The target is a PepSY domain-containing protein from Alphaproteobacteria.

Target sequence: MRKSLAILFLFATLGATGLARADEDDCTVPMAQWQPREAVQRVAAEQGVTVRRIKIDDGCYQINGRDASGRKVEIKVNPQTLEVIDIEYDD

Starting nanobody, numbered sequentially along the chain: QVQLQESGGGLVQPGGSLRLSCAASGSISGSGTAGWYRQAPGKQREPVAISYGGPLTIYAEPVKGRFTISRDNAQNKVYLQMNSLKPEDTAVYYCWLRKRLSTERSWGQGTQVTVSS

Predicted complex (target, then binder):
């Protein structure tokens, strides 16, 4: 049973149809507030990801690596909070 | 499915202290990320403190040096010690937990903290 109780705080009657095509994964954190790359590596390790590369994409950190089962994974994280924003598997 | 329940909120004078607790129905051992968000009236929910299961912790700038997150994995609890409270700390505080390699977070119901003279 993998049902999370999602707290629906997106108020929804938005006329942001044009903005809905914009990627909400963009990060707008000022560089002075970014966590260091070493912290990103620690987050990856705690998540069971073997890091191949960490880069900056759309203002966010992106972790390229492999999960515990060996699958290639791309993880986008907020550079200040290091919270996972998006996860994509290759293959 | 992990369920979370916060406690320890209340009314406190400026300069006071509170300790929030978050009880989880399942294991929170070091494979999970846990933290606290808060939401003041009329404002967006914002991060307060995050624990990644190891020594890494992250605090929002307004609370650095005043708030401390900690975990008791044996009791499946997460704590937020809040010292030197200010009126701008008034908010509903939410505990959350995220499993490894997931974008989904489990949220508690929230506990009100009010700092007022």
């Amino acid at each position: 049973m993998r049902k999370s109780l999602a707290i629906l705080f997106l108020f929804a009657t938005l006329g942001a149809t044009g903005l809905a095509r914009a990627d909400e994964d963009d990060c707008t954190v000022p560089m002075a507030q970014w966590q260091p790359r070493e912290a990103v590596q620690r987050v990856a390790a705690e998540q069971g990801v073997t890091v191949r590369r960490i880069k900056i994409d759309d203002g966010c950190y992106q972790i390229n690596g492999r999960d515990a089962s060996g699958r290639k994974v791309e993880i986008k994280v907020n550079p200040q909070t290091l919270e996972v924003i998006d996860i994509e598997y290759d293959d | 499915q992990v369920q979370l329940q916060e406690s320890g909120g209340g009314l406190v004078q400026p300069g006071g202290s509170l300790r929030l607790s978050c009880a989880a129905s399942g294991s929170i051992s070091g494979s999970g990320t846990a933290g606290w968000y808060r939401q003041a009236p009329g404002k967006q929910r914002e991060p307060v403190a995050i624990s990644y299961g190891g020594p890494l912790t992250i605090y929002a700038e307004p609370v650095k040096g005043r708030f401390t997150i900690s975990r008791d994995n044996a009791q499946n609890k997460v704590y937020l010690q809040m010292n030197s409270l200010k009126p701008e700390d008034t908010a509903v505080y939410y505990c959350w937990l995220r499993k490894r390699l997931s974008t989904e977070r489990s949220w508690g119901q929230g506990t009100q903290v009010t700092v007022s003279s």

Every structure and binding outcome here is a computed prediction, and none has been tested by experiment.

The first variant is Tyr52Trp+Gly54Val+Leu101Val, in the binder's CDR2 and CDR3. Its parent, the starting nanobody, has no reliable placement on the target, so the old contacts are unknown. Following these changes, the complex is predicted to be less stable. The variant cannot be placed either, so contacts offer no explanation.

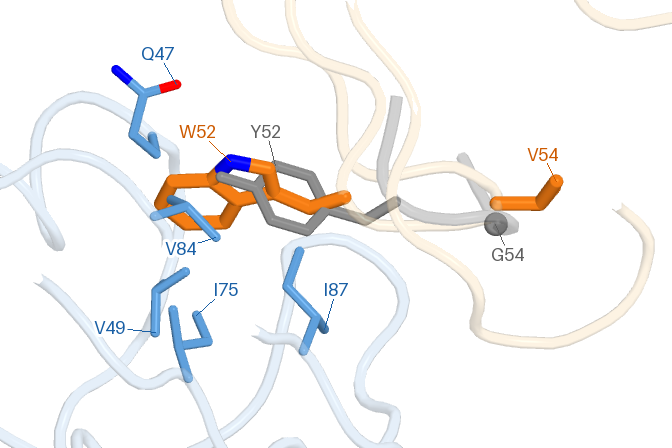
Tyr52Trp+Gly54Val near target Gln47, Val49, Ile75, Val84 and Ile87, with the parent laid onto the new pose, old side chains gray, new ones orange and target residues blue. In every panel, a dashed line is a polar contact in that particular model; the text goes by what most predictions agree on, which may be fewer bonds.

Thr33Ser+Ile50His+Arg100Gly alters one residue in each CDR, again with no known contacts. The modelled interface is plausibly less stable than the parent's. The pose remains uncertain, and no single change can be blamed.

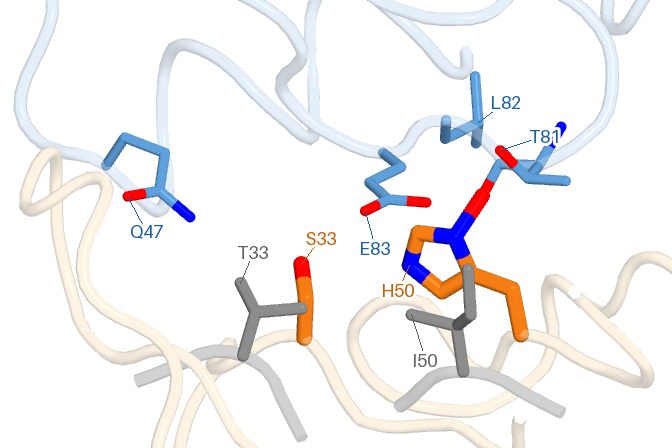
Ile50His and Thr33Ser with target Gln47, Thr81, Leu82 and Glu83.

Arg105Ala removes a long, positive side chain from CDR3. In a word, the prediction is worse. The charge may be useful against this acidic target, but there is no dependable pose to confirm that.

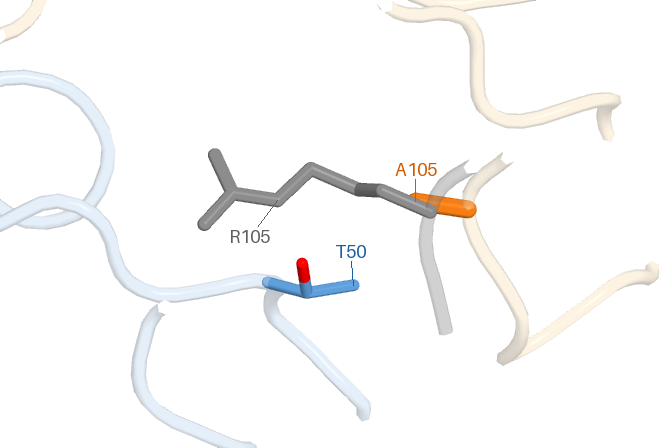
Arg105Ala near target Thr50, with the parent laid onto the new pose.

Gly54Asp puts an acid in place of a CDR2 glycine with no established partner. Predicted binding is about level with the parent, which stays in place. The aspartate finds no consistent contact with the target, which may be why little changes.

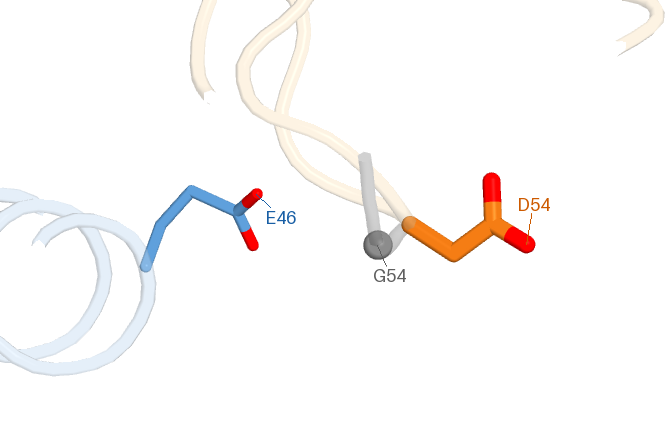
Gly54Asp with target Glu46.

Arg100Ala trims another CDR3 arginine whose contacts are unknown. Following this change, the modelled complex is more stable, and the variant becomes the parent. The binder now has a defined pose, with Ala100 against target Gln47. A small, neutral side chain probably fits beside this helix end more easily than a long, charged one.

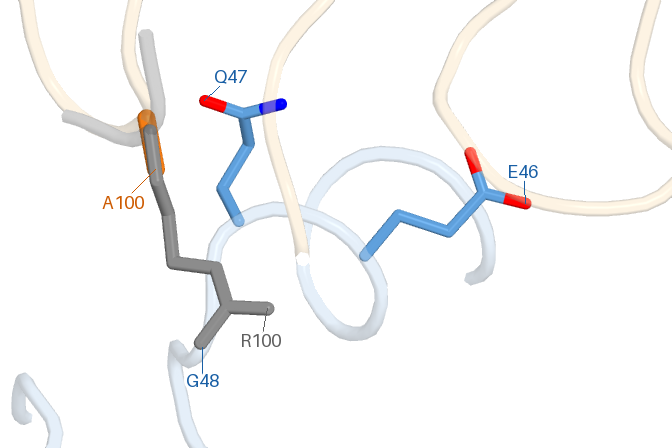
Arg100Ala with target Glu46, Gln47 and Gly48.

Tyr52Phe removes the hydroxyl from a CDR2 tyrosine that rests on target Val43 and Leu82 and hydrogen-bonds to the backbone of target Thr81. The interface is predicted to be far less stable, and the binder no longer has a clear placement. This particular parent may depend on that hydrogen bond to hold its pose.

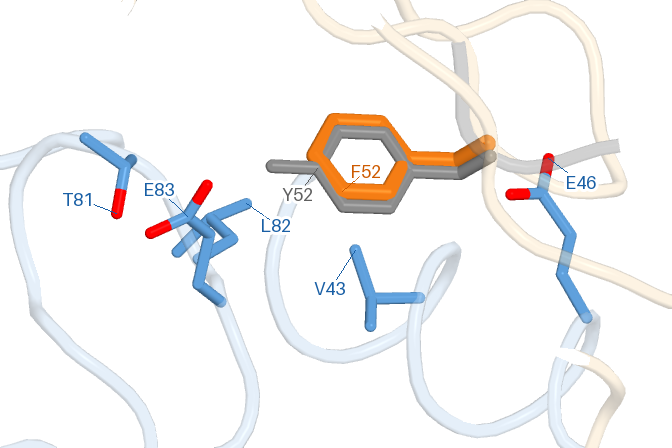
Tyr52Phe laid onto the parent's pose, with target Val43, Thr81 and Leu82.

Ile58Val shortens a CDR2 side chain that lies against target Gln35 and Leu82. The computed verdict, in a word, is worse. No trustworthy pose emerges, but valine, one carbon smaller, plausibly covers this patch less snugly.

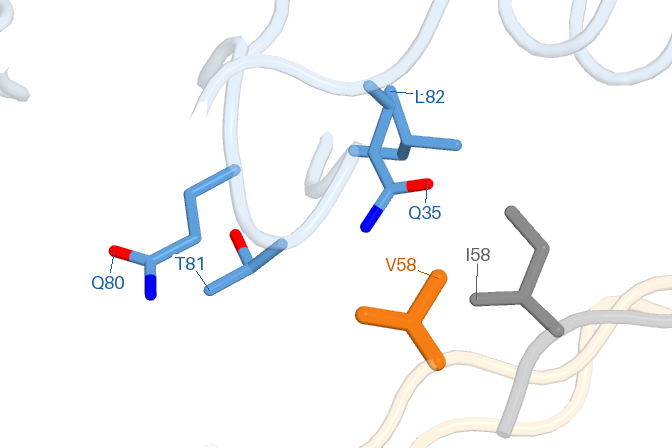
Ile58Val with target Gln35, Gln80, Thr81 and Leu82.

Ser31Tyr+Arg98Lys+Ala100Lys spans CDR1 and CDR3. In the parent, Ser31 hydrogen-bonds to the backbone of target Glu46 and, through its own backbone, to target Gln47. Arg98 grazes target Glu83 and Val84, and Ala100 sits against target Gln47. Predicted binding shows a large loss relative to the parent, and the pose becomes uncertain. Lysine may restore the problem arginine seemed to cause at position 100, though its effect is not isolated.

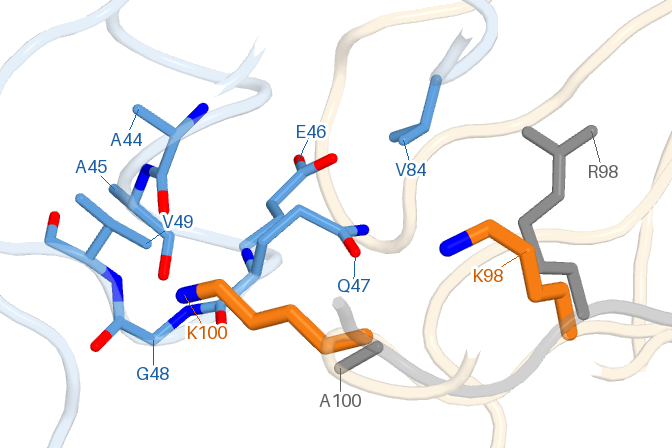
Ala100Lys and Arg98Lys laid onto the parent's pose, with target Glu46, Gln47, Gly48 and Val84.

Ser31Arg+Tyr52Glu+Ile58Gln replaces the serine bonded to target Glu46 and Gln47, along with the two CDR2 residues that between them cover target Gln35, Val43 and Leu82. Following these changes, the computed complex is far less stable and has no settled pose. Polar side chains probably suit the hydrophobic valine and leucine poorly, although the new arginine may also contribute.

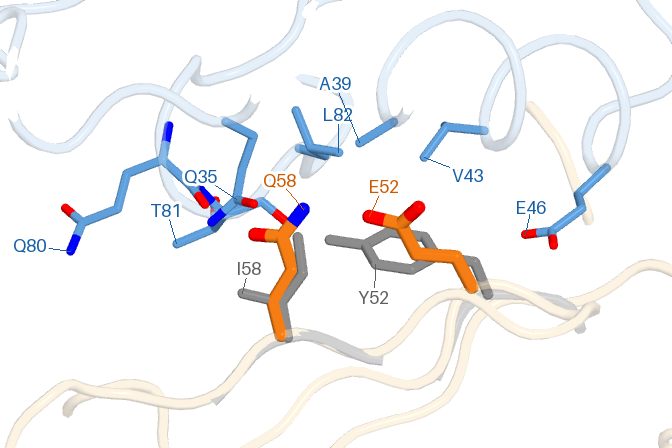
Tyr52Glu and Ile58Gln laid onto the parent's pose, with target Gln35, Val43, Thr81 and Leu82.

Leu56Tyr enlarges a CDR2 residue that only brushes target Ala39, Arg42, Val43, Glu46 and Leu82. The modelled interface is plausibly as stable as before, and the parent is kept. Tyr56 hydrogen-bonds to target Gln35 and lies on target Ala39, Arg42 and Val43, while binder Ile58 reaches target Thr81. However, binder Leu101 loses its packing and backbone hydrogen bond with target Gln47, so gains in one loop may be offset in another.

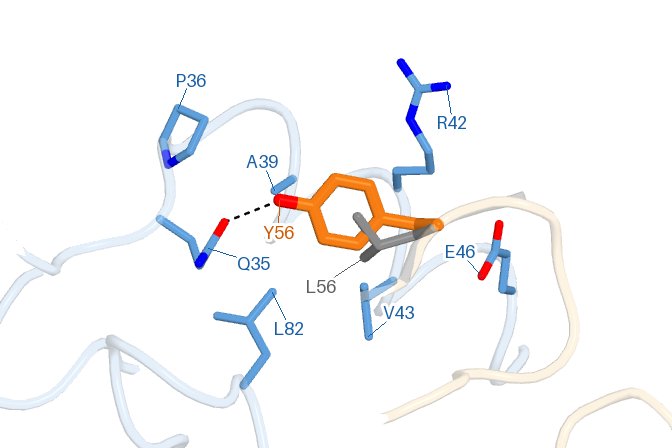
Leu56Tyr with target Gln35, Ala39, Arg42 and Val43.

Gly54Asp+Pro55Gly+Ile58Val reworks CDR2, where Gly54 skims target Glu46, Pro55 skims target Arg42 and Glu46, and Ile58 meets target Gln35 and Leu82. In a word, the prediction is worse. There is no reliable pose to interpret, though Ile58Val is already unfavorable alone and exchanging proline for glycine may loosen the loop.

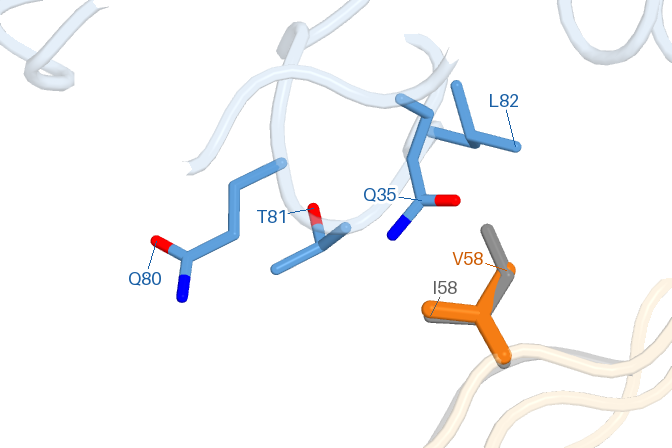
The Ile58Val change with target Gln35, Gln80, Thr81 and Leu82.

Arg98Gln replaces the CDR3 arginine that makes only glancing contact with target Glu83 and Val84. Predicted binding shows a large gain, and this variant, which retains Arg100Ala, becomes the parent. Gln98 packs against target Val84 and hydrogen-bonds to its backbone, although binder Ser31 loses its bond to target Gln47. The shorter, neutral amide seems to match the backbone here better than arginine, despite the nearby acid.

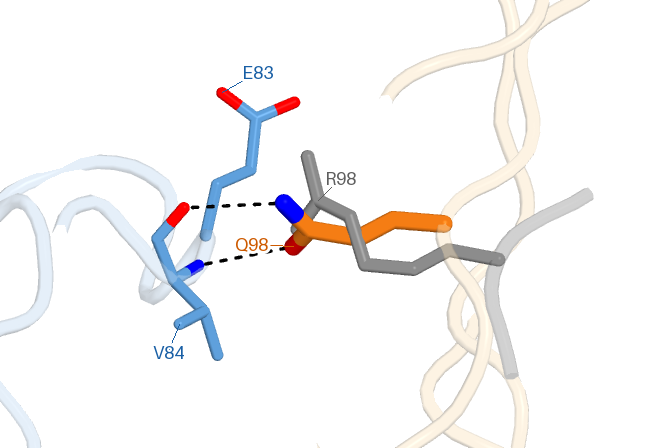
Arg98Gln with target Glu83 and Val84.

Tyr52Phe+Gly54Asp+Ile58Val changes the tyrosine contacting target Val43, Thr81 and Leu82, the glycine near target Glu46, and the isoleucine on target Gln35 and Leu82. The interface is predicted to be far less stable. Phe52 and Val58 keep their packing partners, but the bond to target Thr81 disappears and Asp54 has no lasting contact. Binder Leu56 gains target Arg42, while binder Leu101 leaves target Val49 and Ile75. Several small losses may add up.

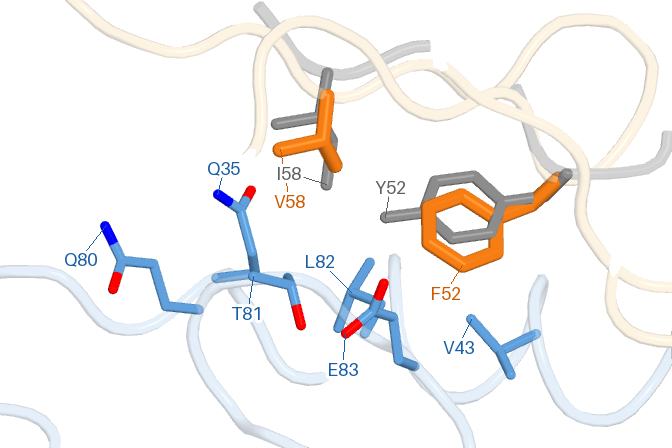
Tyr52Phe and Ile58Val with target Gln35, Val43, Thr81 and Leu82.

Gly54Asp now comes alone, in a parent whose glycine lightly touches target Glu46. Following this change, the modelled complex is less stable. Asp54 again lacks a steady partner, although binder Tyr52 gains a hydrogen bond to the backbone of target Leu82. The contacts do not explain the loss; repulsion from the target's glutamate or reduced loop flexibility might.

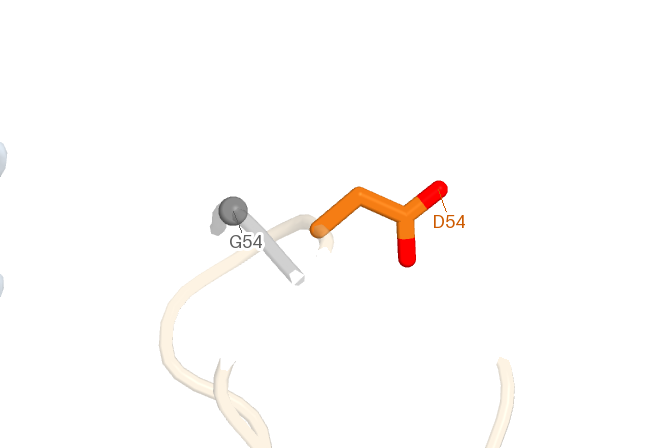
Gly54Asp with the parent laid onto the new pose and no target residue close enough to draw.

Ser31Ile+Gly53Ser+Gly54Asp replaces the serine bonded to the backbone of target Glu46 and two glycines at the fringe of that same residue. The one-word prediction is worse. Ser53 and the backbone of Asp54 form hydrogen bonds to target Glu46, while Ile31 makes no consistent contact. The new bonds may not repay the loss of the old one and the cost of the aspartate.

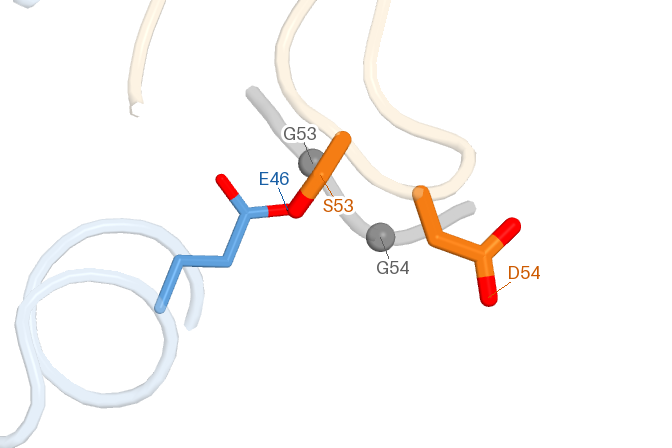
Gly54Asp and Gly53Ser with target Glu46.

Pro55Leu exchanges a CDR2 proline that just reaches target Glu46. Computed binding shows a loss relative to the parent. The leucine's contact is equally faint, while binder Leu56 loses target Ala39 and binder Leu101 loses target Val49. Proline's rigidity may help position other residues.

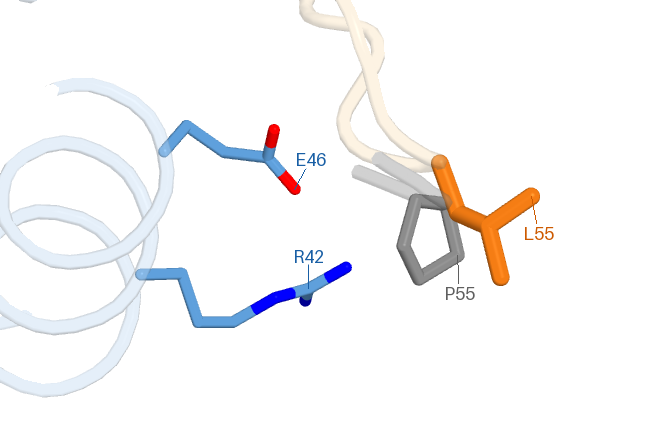
Pro55Leu with target Arg42 and Glu46.

Gly53Lys+Ala100Tyr+Leu101Val alters a glycine near target Glu46 and two CDR3 residues lying on target Gln47. Leu101 also bonds to that glutamine through its backbone and contacts target Val49 and Ile75. Following these changes, the predicted complex is far less stable. Tyr100 keeps the packing and hydrogen-bonds to the backbone of target Gln47 and Gly48, but Val101 only grazes target Gln47 and Ile87. Binder Arg105 gains a bond to the backbone of target Val84, and binder Leu56 loses target Ala39. Losing the leucine's contacts plausibly outweighs the added bonds, though no change is isolated.

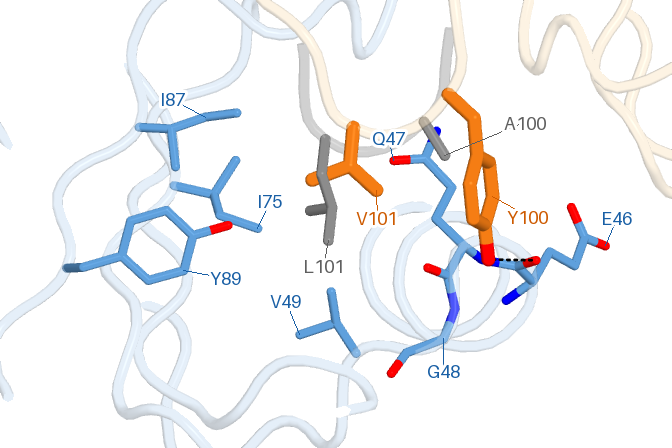
Leu101Val and Ala100Tyr with target Gln47, Gly48, Val49, Ile75 and Ile87.

Tyr52Phe+Gly53Ser+Arg105Lys changes the tyrosine on target Val43, Thr81 and Leu82, the glycine beside target Glu46, and an arginine salt-bridged to target Glu83. The modelled interface is plausibly more stable, and all three changes pass into the new parent. Phe52 keeps the ring's packing without the hydrogen bond, Ser53 only brushes target Glu46, and Lys105 preserves the salt bridge. Binder Ile58 gains target Thr81, while binder Leu56 and Leu101 lose target Ala39 and Ile75, respectively. These contacts do not clearly explain the gain, but the tyrosine hydroxyl appears dispensable in this setting.

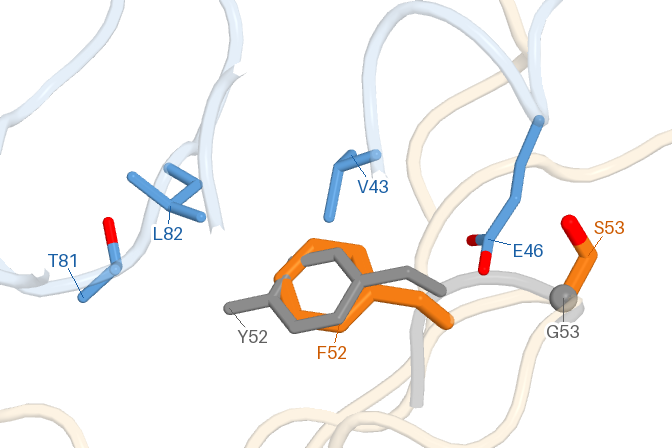
Tyr52Phe and Gly53Ser with target Val43, Glu46, Thr81 and Leu82.

Gly54Asp+Ile58Val+Ser102Thr starts from a parent in which the Gly54 backbone bonds to target Glu46, Ile58 covers target Gln35, Thr81 and Leu82, and Ser102 skims target Val84 and Ile87. Predicted binding shows a large loss. Asp54 trades the backbone bond for a salt bridge with target Arg42, while Val58 and Thr102 keep the same neighbors. Binder Ile50 gains target Glu83, and binder Phe52 and Ser53 gain contacts with target Glu46. In CDR3, however, Gln98 and Leu101 lose their packing on target Val84 and Val49, respectively, which may cost more than CDR2 gains.

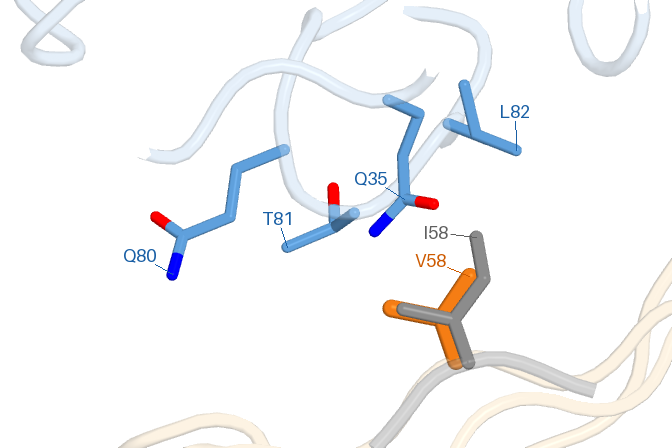
Ile58Val beside target Gln35, Gln80, Thr81 and Leu82.

The best design overall carries Tyr52Phe+Gly53Ser+Arg98Gln+Arg100Ala+Arg105Lys. It is predicted to bind far better than the starting nanobody, with moderate confidence in its modelled interface.

Final sequence: QVQLQESGGGLVQPGGSLRLSCAASGSISGSGTAGWYRQAPGKQREPVAISFSGPLTIYAEPVKGRFTISRDNAQNKVYLQMNSLKPEDTAVYYCWLQKALSTEKSWGQGTQVTVSS

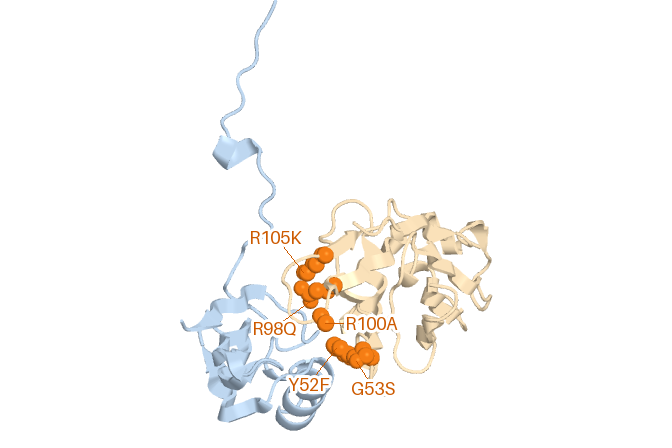
The whole final complex, with the target pale blue, the binder pale orange and the side chains that differ from the start as orange spheres.

The predictions favor a binder that covers both the target helix bearing Val43, Glu46 and Gln47 and the target loop from Thr81 to Val84. The clearest evidence is in CDR3, where single changes support a small residue at 100 against target Gln47 and a neutral amide at 98 that bonds to the backbone of target Val84. Less directly, they favor leucine at 101 on target Gln47 and Val49, and a positive charge at 105 facing target Glu83.

In CDR2, the predictions favor an aromatic ring at 52 over target Val43 and Leu82, isoleucine at 58 over target Gln35, Thr81 and Leu82, and retention of Gly54 and Pro55. Whether the ring needs a hydroxyl depends on the rest of the binder. Binder Tyr37 and Trp96 on target Glu83, binder Pro47 and Ile50 on target Thr81, and binder Thr103 on target Asp86 complete the interface, though none is varied alone. The predictions weigh against arginine at 98, long or bulky residues at 100, aspartate at 54, and shorter or polar replacements for the hydrophobic contacts, with some of that evidence coming only from combined changes. Extra hydrogen bonds or salt bridges bring no predicted gain in the variants where CDR3 also loses its hold on target Gln47 or Val49.